An arginine on one helix of the target, a Dna2/Cas4 domain-containing protein from Nitrososphaerota, offered two kinds of contact: a charged tip and a long stem to pack against. The starting design, a 93-residue minibinder, used both. All structures and binding effects described here were computed, not measured.

Target: MLGTRNFHKLIEDELIRISKNLELHYDSNNIHVLEIARCSRLSYFERMDPLTDEFSNAVSSIFKNSLRKMLNGITREYKIEDLSIFATVDLIIDNDLIINFVPVSEIPKGPHPNDLLYTNACMFIFEKESGFVVYFSPEGKFTEFNVIKSKRMFEQVVRRARILHLLLKEKKTPVVEPSELCFSCKYFQRCFGQQKESEHLLDNIFGIGNKN

Starting binder: EEISEEEFIEERLEDADEYLEKFIEYLEEQGVSLDAEESIENREIEVFRSSDSDDKTAYVVYFYSDELRNLQIFLQLDEDGILQELFWFLDIQ

Computed backbone of the complex, before any changes:
Amino acid sequence: MLGTRNFHKLIEDELIRISKNLELHYDSNNIHVLEIARCSRLSYFERMDPLTDEFSNAVSSIFKNSLRKMLNGITREYKIEDLSIFATVDLIIDNDLIINFVPVSEIPKGPHPNDLLYTNACMFIFEKESGFVVYFSPEGKFTEFNVIKSKRMFEQVVRRARILHLLLKEKKTPVVEPSELCFSCKYFQRCFGQQKESEHLLDNIFGIGNKN
Amino acid sequence: EEISEEEFIEERLEDADEYLEKFIEYLEEQGVSLDAEESIENREIEVFRSSDSDDKTAYVVYFYSDELRNLQIFLQLDEDGILQELFWFLDIQ
């Protein structure tokens, strides 16, 4: 049945395994801002029934974690009753300015909303008034976007955290939050599997690919 | 004569309001009822410019609902008012 070892796949699998070495708490009472600032269903599946990452995602994760470690990234806890929300910043300059780095294949024209939500949460939890999201590419291009601290956005962070906390405790899958990011999500099949209408739905709402 | 920055921002807000109304139709099909007027009255906008280029501007409009307090809708528009990204978060249940 089994032939000779496939060294390409062995190397690929090992790097994917290494990339999963994230400091995520298995306790449902501990939630990271990364899990709040993305699709709740993705965060639920990553905890309750994870699939294997794609190799490109693993490489990006290894790079970002290495950068954060080299910059001495700092994590702070924000506690609400029995729920702990953890936020990690990549760099703080002059004890004043928060900077979060996002590796990308292409520099975006504007910041992605999930990164704005993430950085806003960091600004509130770290009690800093200045923040930037920096997108950078393998070609050495980068751009930065100033993030305005928003109390309303942080209230959403807290609400999302409480709801995810409850759903994890009750083992209930969150509702679908369709976006253009779903096309690259490893859980796309679970959310939209046998429904060709899911592709129609995303195209109708977001106009991805059909208007070009 | 040139249009002021404030007038230009108001035009992008009007564009975002139109996109919101279309998205509300989708939400209603999903069983979520949102009052467009209330959300429009509570909207916020941020303007983003790259530090390396003054030719590219992004307008991000945030819509909130006091009735659906766990709802947040993000619309990103370019300089011509064309929708580039739409994200929303609604954790019901």
């Amino acid at each position: 049945m089994l032939g000779t070892r496939n060294f390409h796949k062995l190397i690929e699998d090992e790097l994917i395994r290494i990339s999963k070495n994230l400091e995520l708490h298995y306790d449902s009472n501990n939630i990271h801002v990364l899990e709040i600032a993305r699709c709740s269903r993705l965060s639920y599946f990553e905890r309750m029934d994870p699939l294997t990452d794609e190799f490109s995602n693993a490489v990006s994760s290894i790079f970002k974690n290495s950068l954060r470690k080299m910059l001495n990234g700092i994590t702070r806890e924000y506690k609400i009753e029995d729920l702990s929300i953890f936020a990690t910043v990549d760099l703080i300059i002059d004890n004043d300015l928060i900077i979060n780095f996002v590796p990308v294949s292409e520099i975006p024209k504007g910041p992605h909303p999930n990164d704005l939500l993430y950085t806003n949460a960091c600004m509130f939890i770290f009690e800093k008034e200045s923040g930037f999201v920096v997108y950078f590419s393998p070609e050495g291009k980068f751009t930065e976007f100033n993030v305005i601290k928003s109390k309303r956005m942080f209230e959403q962070v807290v609400r999302r955290a409480r709801i995810l906390h409850l759903l994890l405790k009750e083992k209930k899958t969150p509702v679908v939050e369709p976006s253009e990011l779903c096309f690259s999500c490893k859980y796309f099949q679970r959310c939209f599997g046998q429904q060709k209408e899911s592709e129609h739905l995303l195209d109708n709402i977001f106009g991805i690919g059909n208007k070009n | 004569e040139e249009i002021s920055e404030e007038e230009f921002i108001e035009e992008r807000l009007e564009d975002a309001d139109e996109y919101l109304e279309k998205f509300i139709e989708y939400l209603e099909e999903q069983g979520v009822s949102l009052d467009a007027e209330e959300s429009i009255e509570n909207r916020e906008i941020e303007v983003f410019r790259s530090s390396d280029s003054d030719d590219k501007t992004a307008y991000v409009v945030y819509f909130y609902s006091d009735e659906l307090r766990n709802l947040q809708i993000f619309l990103q528009l370019d300089e011509d008012g064309i929708l580039q990204e739409l994200f929303w978060f609604l954790d019901i249940q």

That arginine, Arg160, met Phe89 and Asp91 on binder strand 4. The other strands covered target residues including Leu116 and Met153, while binder helix 1 lay against the target's Leu201 and Ile205.

## Mutant 1

Arg69Ala/Gln76Lys/Leu86Ala was predicted to be deleterious relative to the start. On binder strand 3, Arg69 and Gln76 had hydrogen-bonded to target Arg159 and Pro111, and on strand 4, Leu86 had touched target Phe206. The mutant could not be placed reliably, perhaps because the alanines offered too little packing surface.

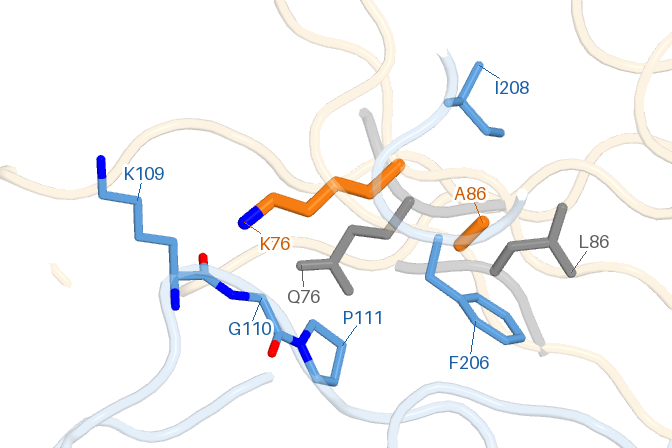
Leu86Ala and Gln76Lys near Gly110, Pro111 and Phe206, with old side chains gray, new ones orange and target residues blue. Here and below, any dashes link polar atoms that lie close in one sampled model; the discussion ignores those that don't recur across predictions.

## Mutant 2

Arg49Leu/Tyr62Gln was expected to hurt badly. Binder Arg49, on strand 1, had only grazed target Phe145, whereas Tyr62, on strand 2, had covered target Leu116 and Met153. No dependable pose emerged; polar glutamine may have suited that greasy patch poorly.

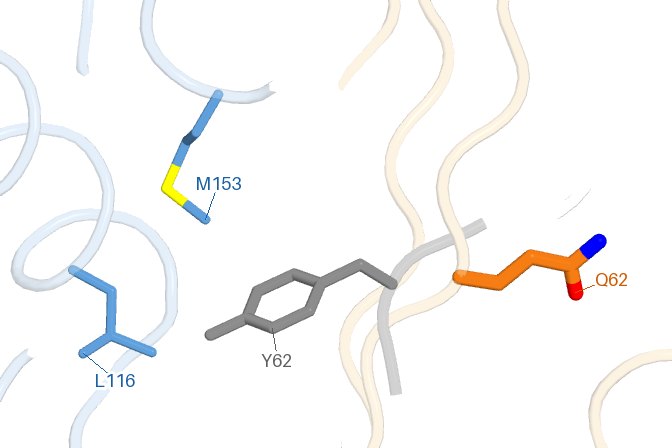
Tyr62Gln, overlaid on the earlier pose, beside target Leu116 and Met153.

## Mutant 3

Ser50Phe/Phe87Met was predicted to be beneficial and became the running best. On strand 1, binder position 50 traded a hydrogen bond to target Thr143 for packing against Pro111, Leu116 and Phe145. On strand 4, the flexible Met87 kept contact with target Pro113 and reached Asn114. The pose also shifted, and neither mutation could be credited alone.

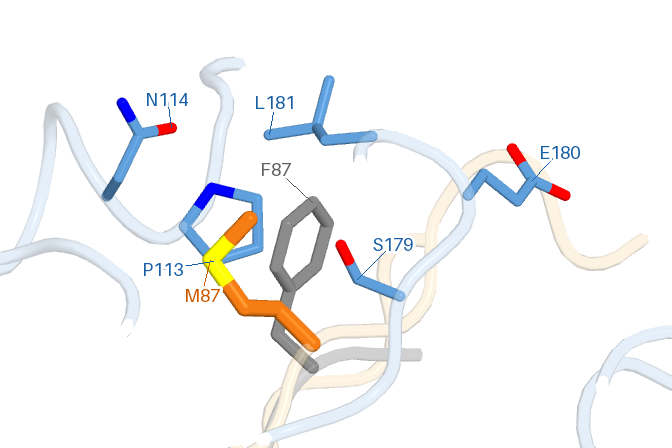
Phe87Met among target Pro113, Asn114 and Leu181.

## Mutant 4

Tyr59Thr/Trp88Tyr was expected to help and was carried forward. Binder position 59, on strand 2, had no persistent contact either way. On strand 4, the smaller Tyr88 retained target Glu177 and Pro178 but gave up Ile205. Binder Tyr19 and Leu83 gained packing with target Phe206, so the benefit may have been indirect.

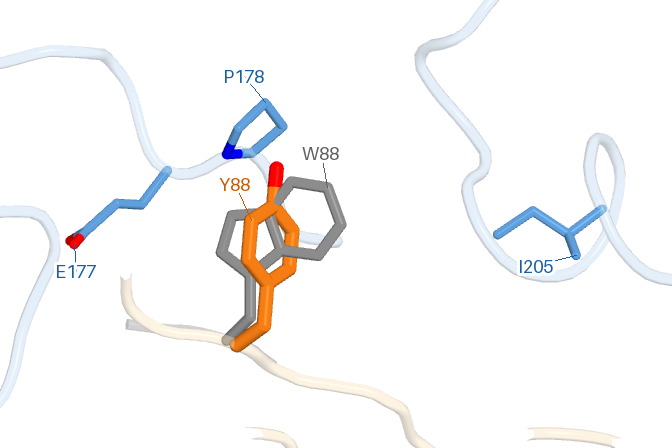
Trp88Tyr beside target Glu177, Pro178 and Ile205.

## Mutant 5

Asp15Ala/Glu18Tyr was expected to be a weaker binder than mutant 4. Neither acid on binder helix 1 had steadily touched the target, and the new tyrosine only brushed target Ile208. The contacts did not explain the decline.

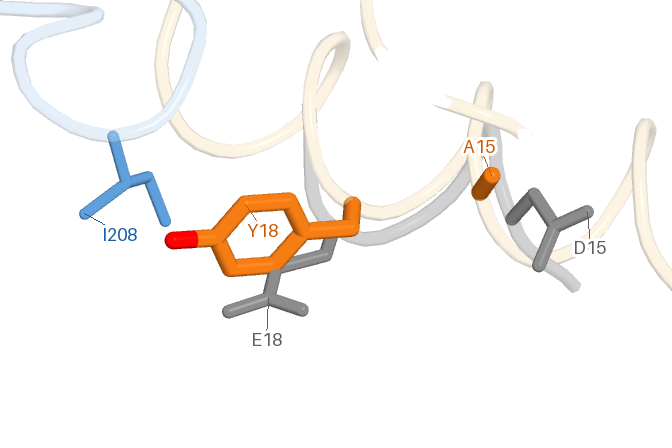
Glu18Tyr and Asp15Ala with target Ile208.

## Mutant 6

Met87Ser/Asp91Tyr was predicted to be strongly deleterious. In the running best, Met87 lay against target Pro113, Asn114 and Leu181, and Asp91 formed a salt bridge with target Arg160. Removing both hydrophobic bulk and charge from strand 4 plausibly explained why no convincing pose remained.

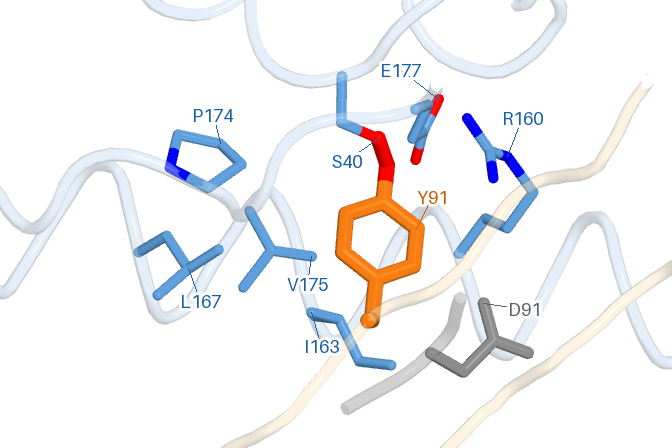
Asp91Tyr near target Arg160, Ile163 and Glu177.

## Mutant 7

Phe48Leu/Asp91Pro was expected to hurt severely. Binder Phe48, on strand 1, had rested on target Ile148 and Met153; leucine scarcely reached the latter. Binder Pro91 lost the bridge to target Arg160 and, lacking an amide hydrogen, may also have disturbed its strand.

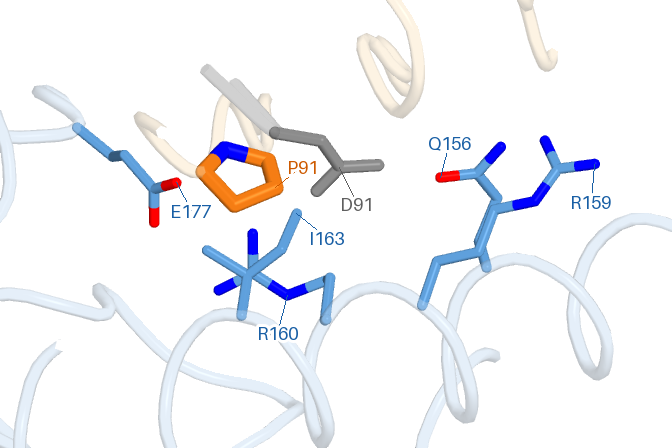
Asp91Pro near target Arg160 and Ile163.

## Mutant 8

With Glu85Leu/Gln93Ile, a much weaker binder was expected. Binder Glu85, on strand 4, had hydrogen-bonded to target His112, and the terminal Gln93 had touched target Ile163. The mutant's placement was uncertain, but leucine's inability to make that hydrogen bond offered one explanation.

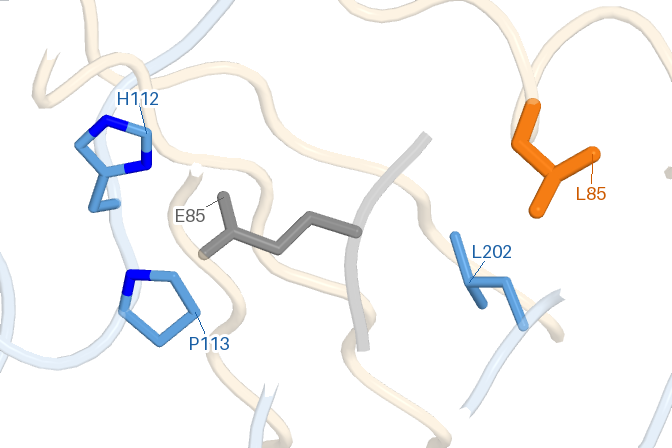
Glu85Leu, overlaid on the earlier pose, beside target His112 and Pro113.

## Mutant 9

Glu44Arg/Phe48Tyr/Ile92Gly was predicted to be highly deleterious. Reversing the charge at binder position 44, on strand 1, removed a salt bridge with target Arg152. Binder Tyr48 met target Pro111, Leu116 and Asn146 instead of Ile148 and Met153. Position 92 made only glancing contacts either way, although glycine may have loosened binder strand 4.

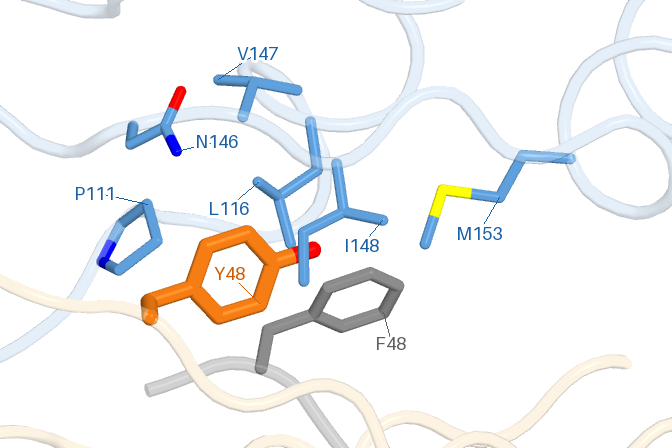
Phe48Tyr, with the old binder overlaid on the new pose, among target Pro111, Leu116, Ile148 and Met153.

## Mutant 10

Phe23Ala/Tyr64Gly/Gln76Trp was expected to hurt greatly. Binder helix 1 lost Phe23's packing against target Leu201 and Ile205, and strand 2 lost Tyr64's against target Arg152. Binder Trp76 touched target Lys109 and Gly110 but lacked glutamine's hydrogen bonds to the target backbone. Any of these losses could have mattered.

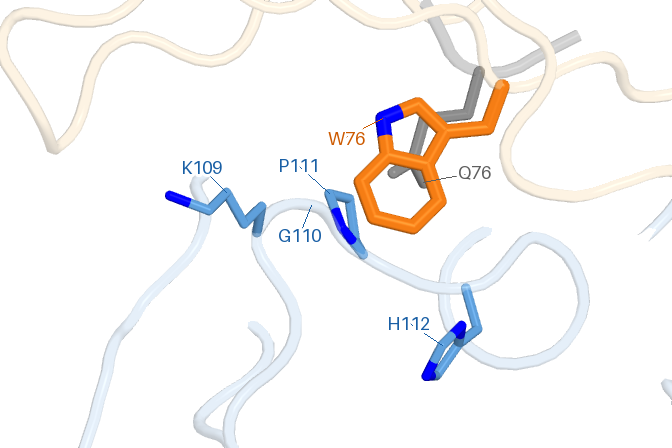
Gln76Trp beside target Lys109, Gly110 and Pro111.

## Mutant 11

Phe23Ile/Glu85Lys was expected to be a far weaker binder. Its Ile23 contacted target Phe206 rather than Leu201 and Ile205. Its Lys85 still lay against target His112 and Pro113, but without the hydrogen bond, suggesting that proximity could not replace an acceptor.

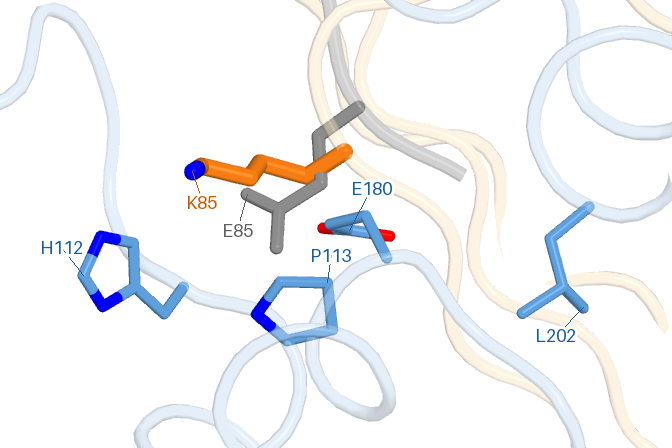
Glu85Lys beside target His112 and Pro113.

## Mutant 12

A large deleterious effect was predicted for Lys22Val/Tyr64Ala/Tyr88Gln. Binder Lys22, on helix 1, had leaned on target Phe206, while the two tyrosines had covered target Arg152, Glu177 and Pro178. All three replacements were smaller, and lost packing may explain the absence of a reliable pose.

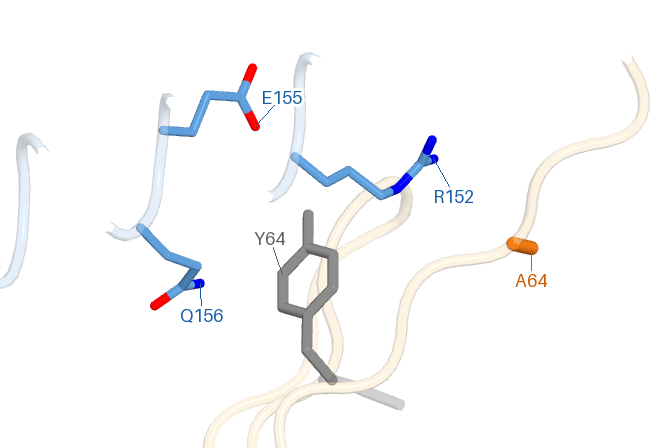
Tyr64Ala, overlaid on the earlier pose, near target Arg152 and Gln156.

## Mutant 13

Glu46Thr/Glu85Phe/Leu86Lys was expected to hurt substantially. The binder's glutamates, on strands 1 and 4, had hydrogen-bonded to target Ser150 and His112, and its Leu86 had met target Phe206. The complex could not be modelled confidently; disrupted hydrogen bonds and a charge at a hydrophobic contact were both possible causes.

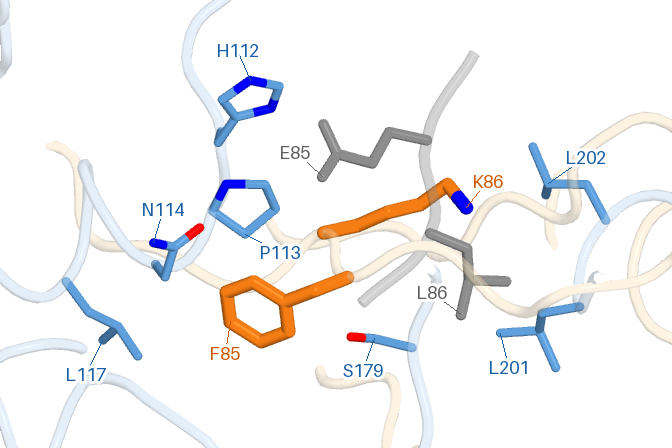
Glu85Phe and Leu86Lys, overlaid on the earlier pose, near target His112, Pro113 and Leu202.

## Mutant 14

Asp52Val/Asp91Glu was predicted to be very deleterious. Asp52, in a binder loop, had touched target Phe145, and binder Asp91 had paired with target Arg160. No trustworthy pose resulted. Glutamate kept the charge but may have been too long, unless the loop mutation was responsible.

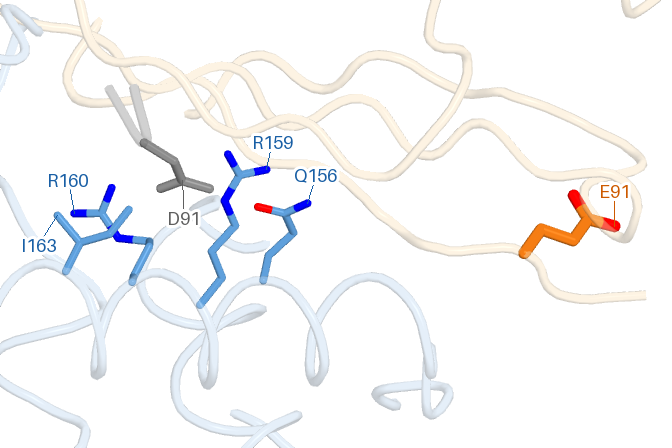
Asp91Glu, overlaid on the earlier pose, near target Arg160 and Ile163.

## Mutant 15

Tyr62Asp/Met87Tyr was expected to be a much weaker binder. Binder Tyr62 had packed against target Arg152 and Met153, which aspartate could hardly cover, while a rigid tyrosine may have fitted less well than methionine between target Pro113 and Leu181. Without a credible pose, both explanations stayed tentative.

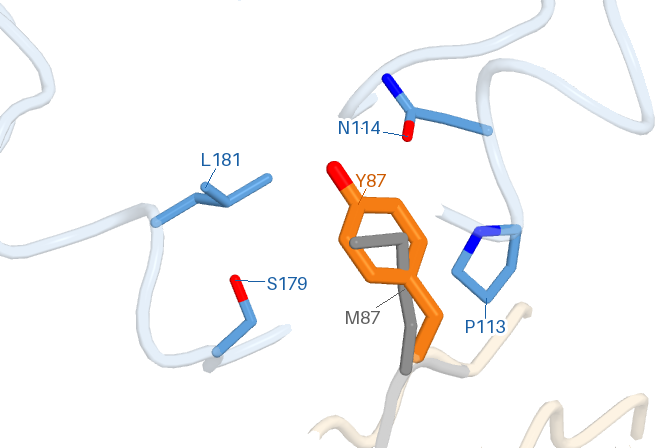
Met87Tyr among target Pro113, Asn114 and Leu181.

## Mutant 16

For Leu83Tyr/Asp91Ser, the prediction was strongly deleterious. Leu83, in a binder loop, had nestled against target Leu202 and Phe206. The new arrangement was unresolved, but tyrosine may have crowded that patch, and serine could not form a salt bridge with target Arg160.

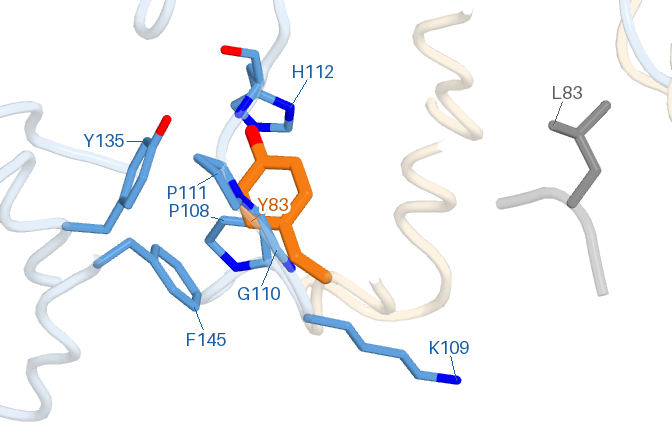
Leu83Tyr, overlaid on the earlier pose, with target Lys109, Pro111 and His112.

## Mutant 17

Phe50Asp/Asp55Glu/Gln93Val was predicted to be beneficial, replacing mutant 4 as the running best. Binder Asp50 surrendered phenylalanine's packing against target Pro111, Leu116 and Phe145. On strand 2, Glu55 formed a salt bridge with target Lys109 that the shorter aspartate had lacked, while binder Val93 kept contact with target Ile163. The pose shifted and binder Asn42, Glu44 and Glu46 made new hydrogen bonds, so the rearrangement may have outweighed the losses.

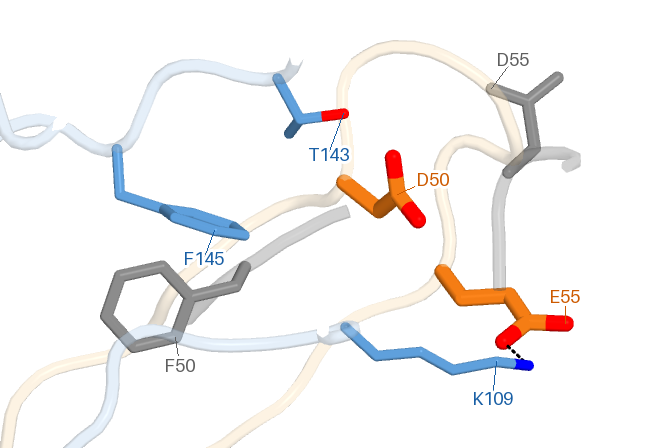
Phe50Asp and Asp55Glu, with the old binder overlaid on the new pose, near target Lys109, Thr143 and Phe145.

## Mutant 18

Arg69Thr/Val93Asn was predicted to be neutral and was not kept. Binder position 69 lost a faint contact with target Arg159, and Asn93 only skimmed target Ile163 and Leu166. Binder Asp66 and Asn70 also lost hydrogen bonds to that arginine, suggesting a tolerant edge of the interface.

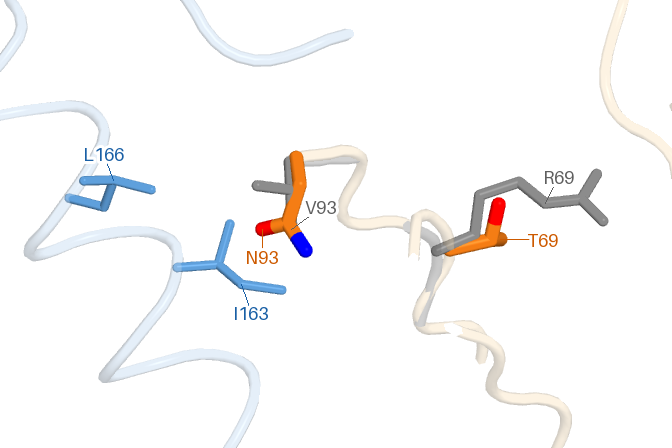
Val93Asn and Arg69Thr with target Ile163 and Leu166.

## The resulting design

Mutant 17 was the overall best and was expected to be a far stronger binder than the start. It carried Ser50Asp/Asp55Glu/Tyr59Thr/Phe87Met/Trp88Tyr/Gln93Val.

Final binder: EEISEEEFIEERLEDADEYLEKFIEYLEEQGVSLDAEESIENREIEVFRDSDSDEKTATVVYFYSDELRNLQIFLQLDEDGILQELMYFLDIV

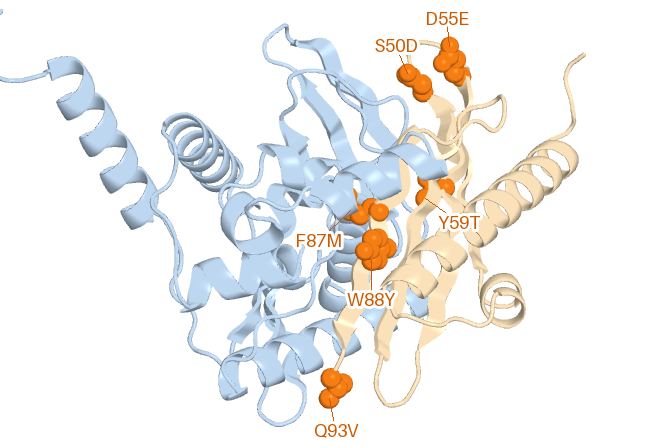
The final complex, with the target pale blue, the binder pale orange and side chains that differ from the start as orange spheres.

## What the predictions favored

Every mutant combined mutations, so preferences at single positions remained inferences. Along binder strand 4, the predictions favored a hydrogen-bond acceptor at 85 for target His112, methionine at 87 for target Pro113, tyrosine at 88 for target Pro178, and aspartate at 91 for target Arg160. Binder Phe89 packed extensively but was never varied.

Elsewhere, the favored binder kept hydrophobic Phe23 and Leu86 against target Phe206, and its Phe48 over target Pro111, Leu116 and Phe145. Its Gln76 bonded to the target backbone, and its Glu55 reached target Lys109. Binder positions 50 and 93 accepted varied chemistry.

The predictions argued against combinations that replaced binder Asp91 or Glu85, reversed the charge of Glu44, put a charge at Leu86, or stripped several aromatic side chains from the interface at once.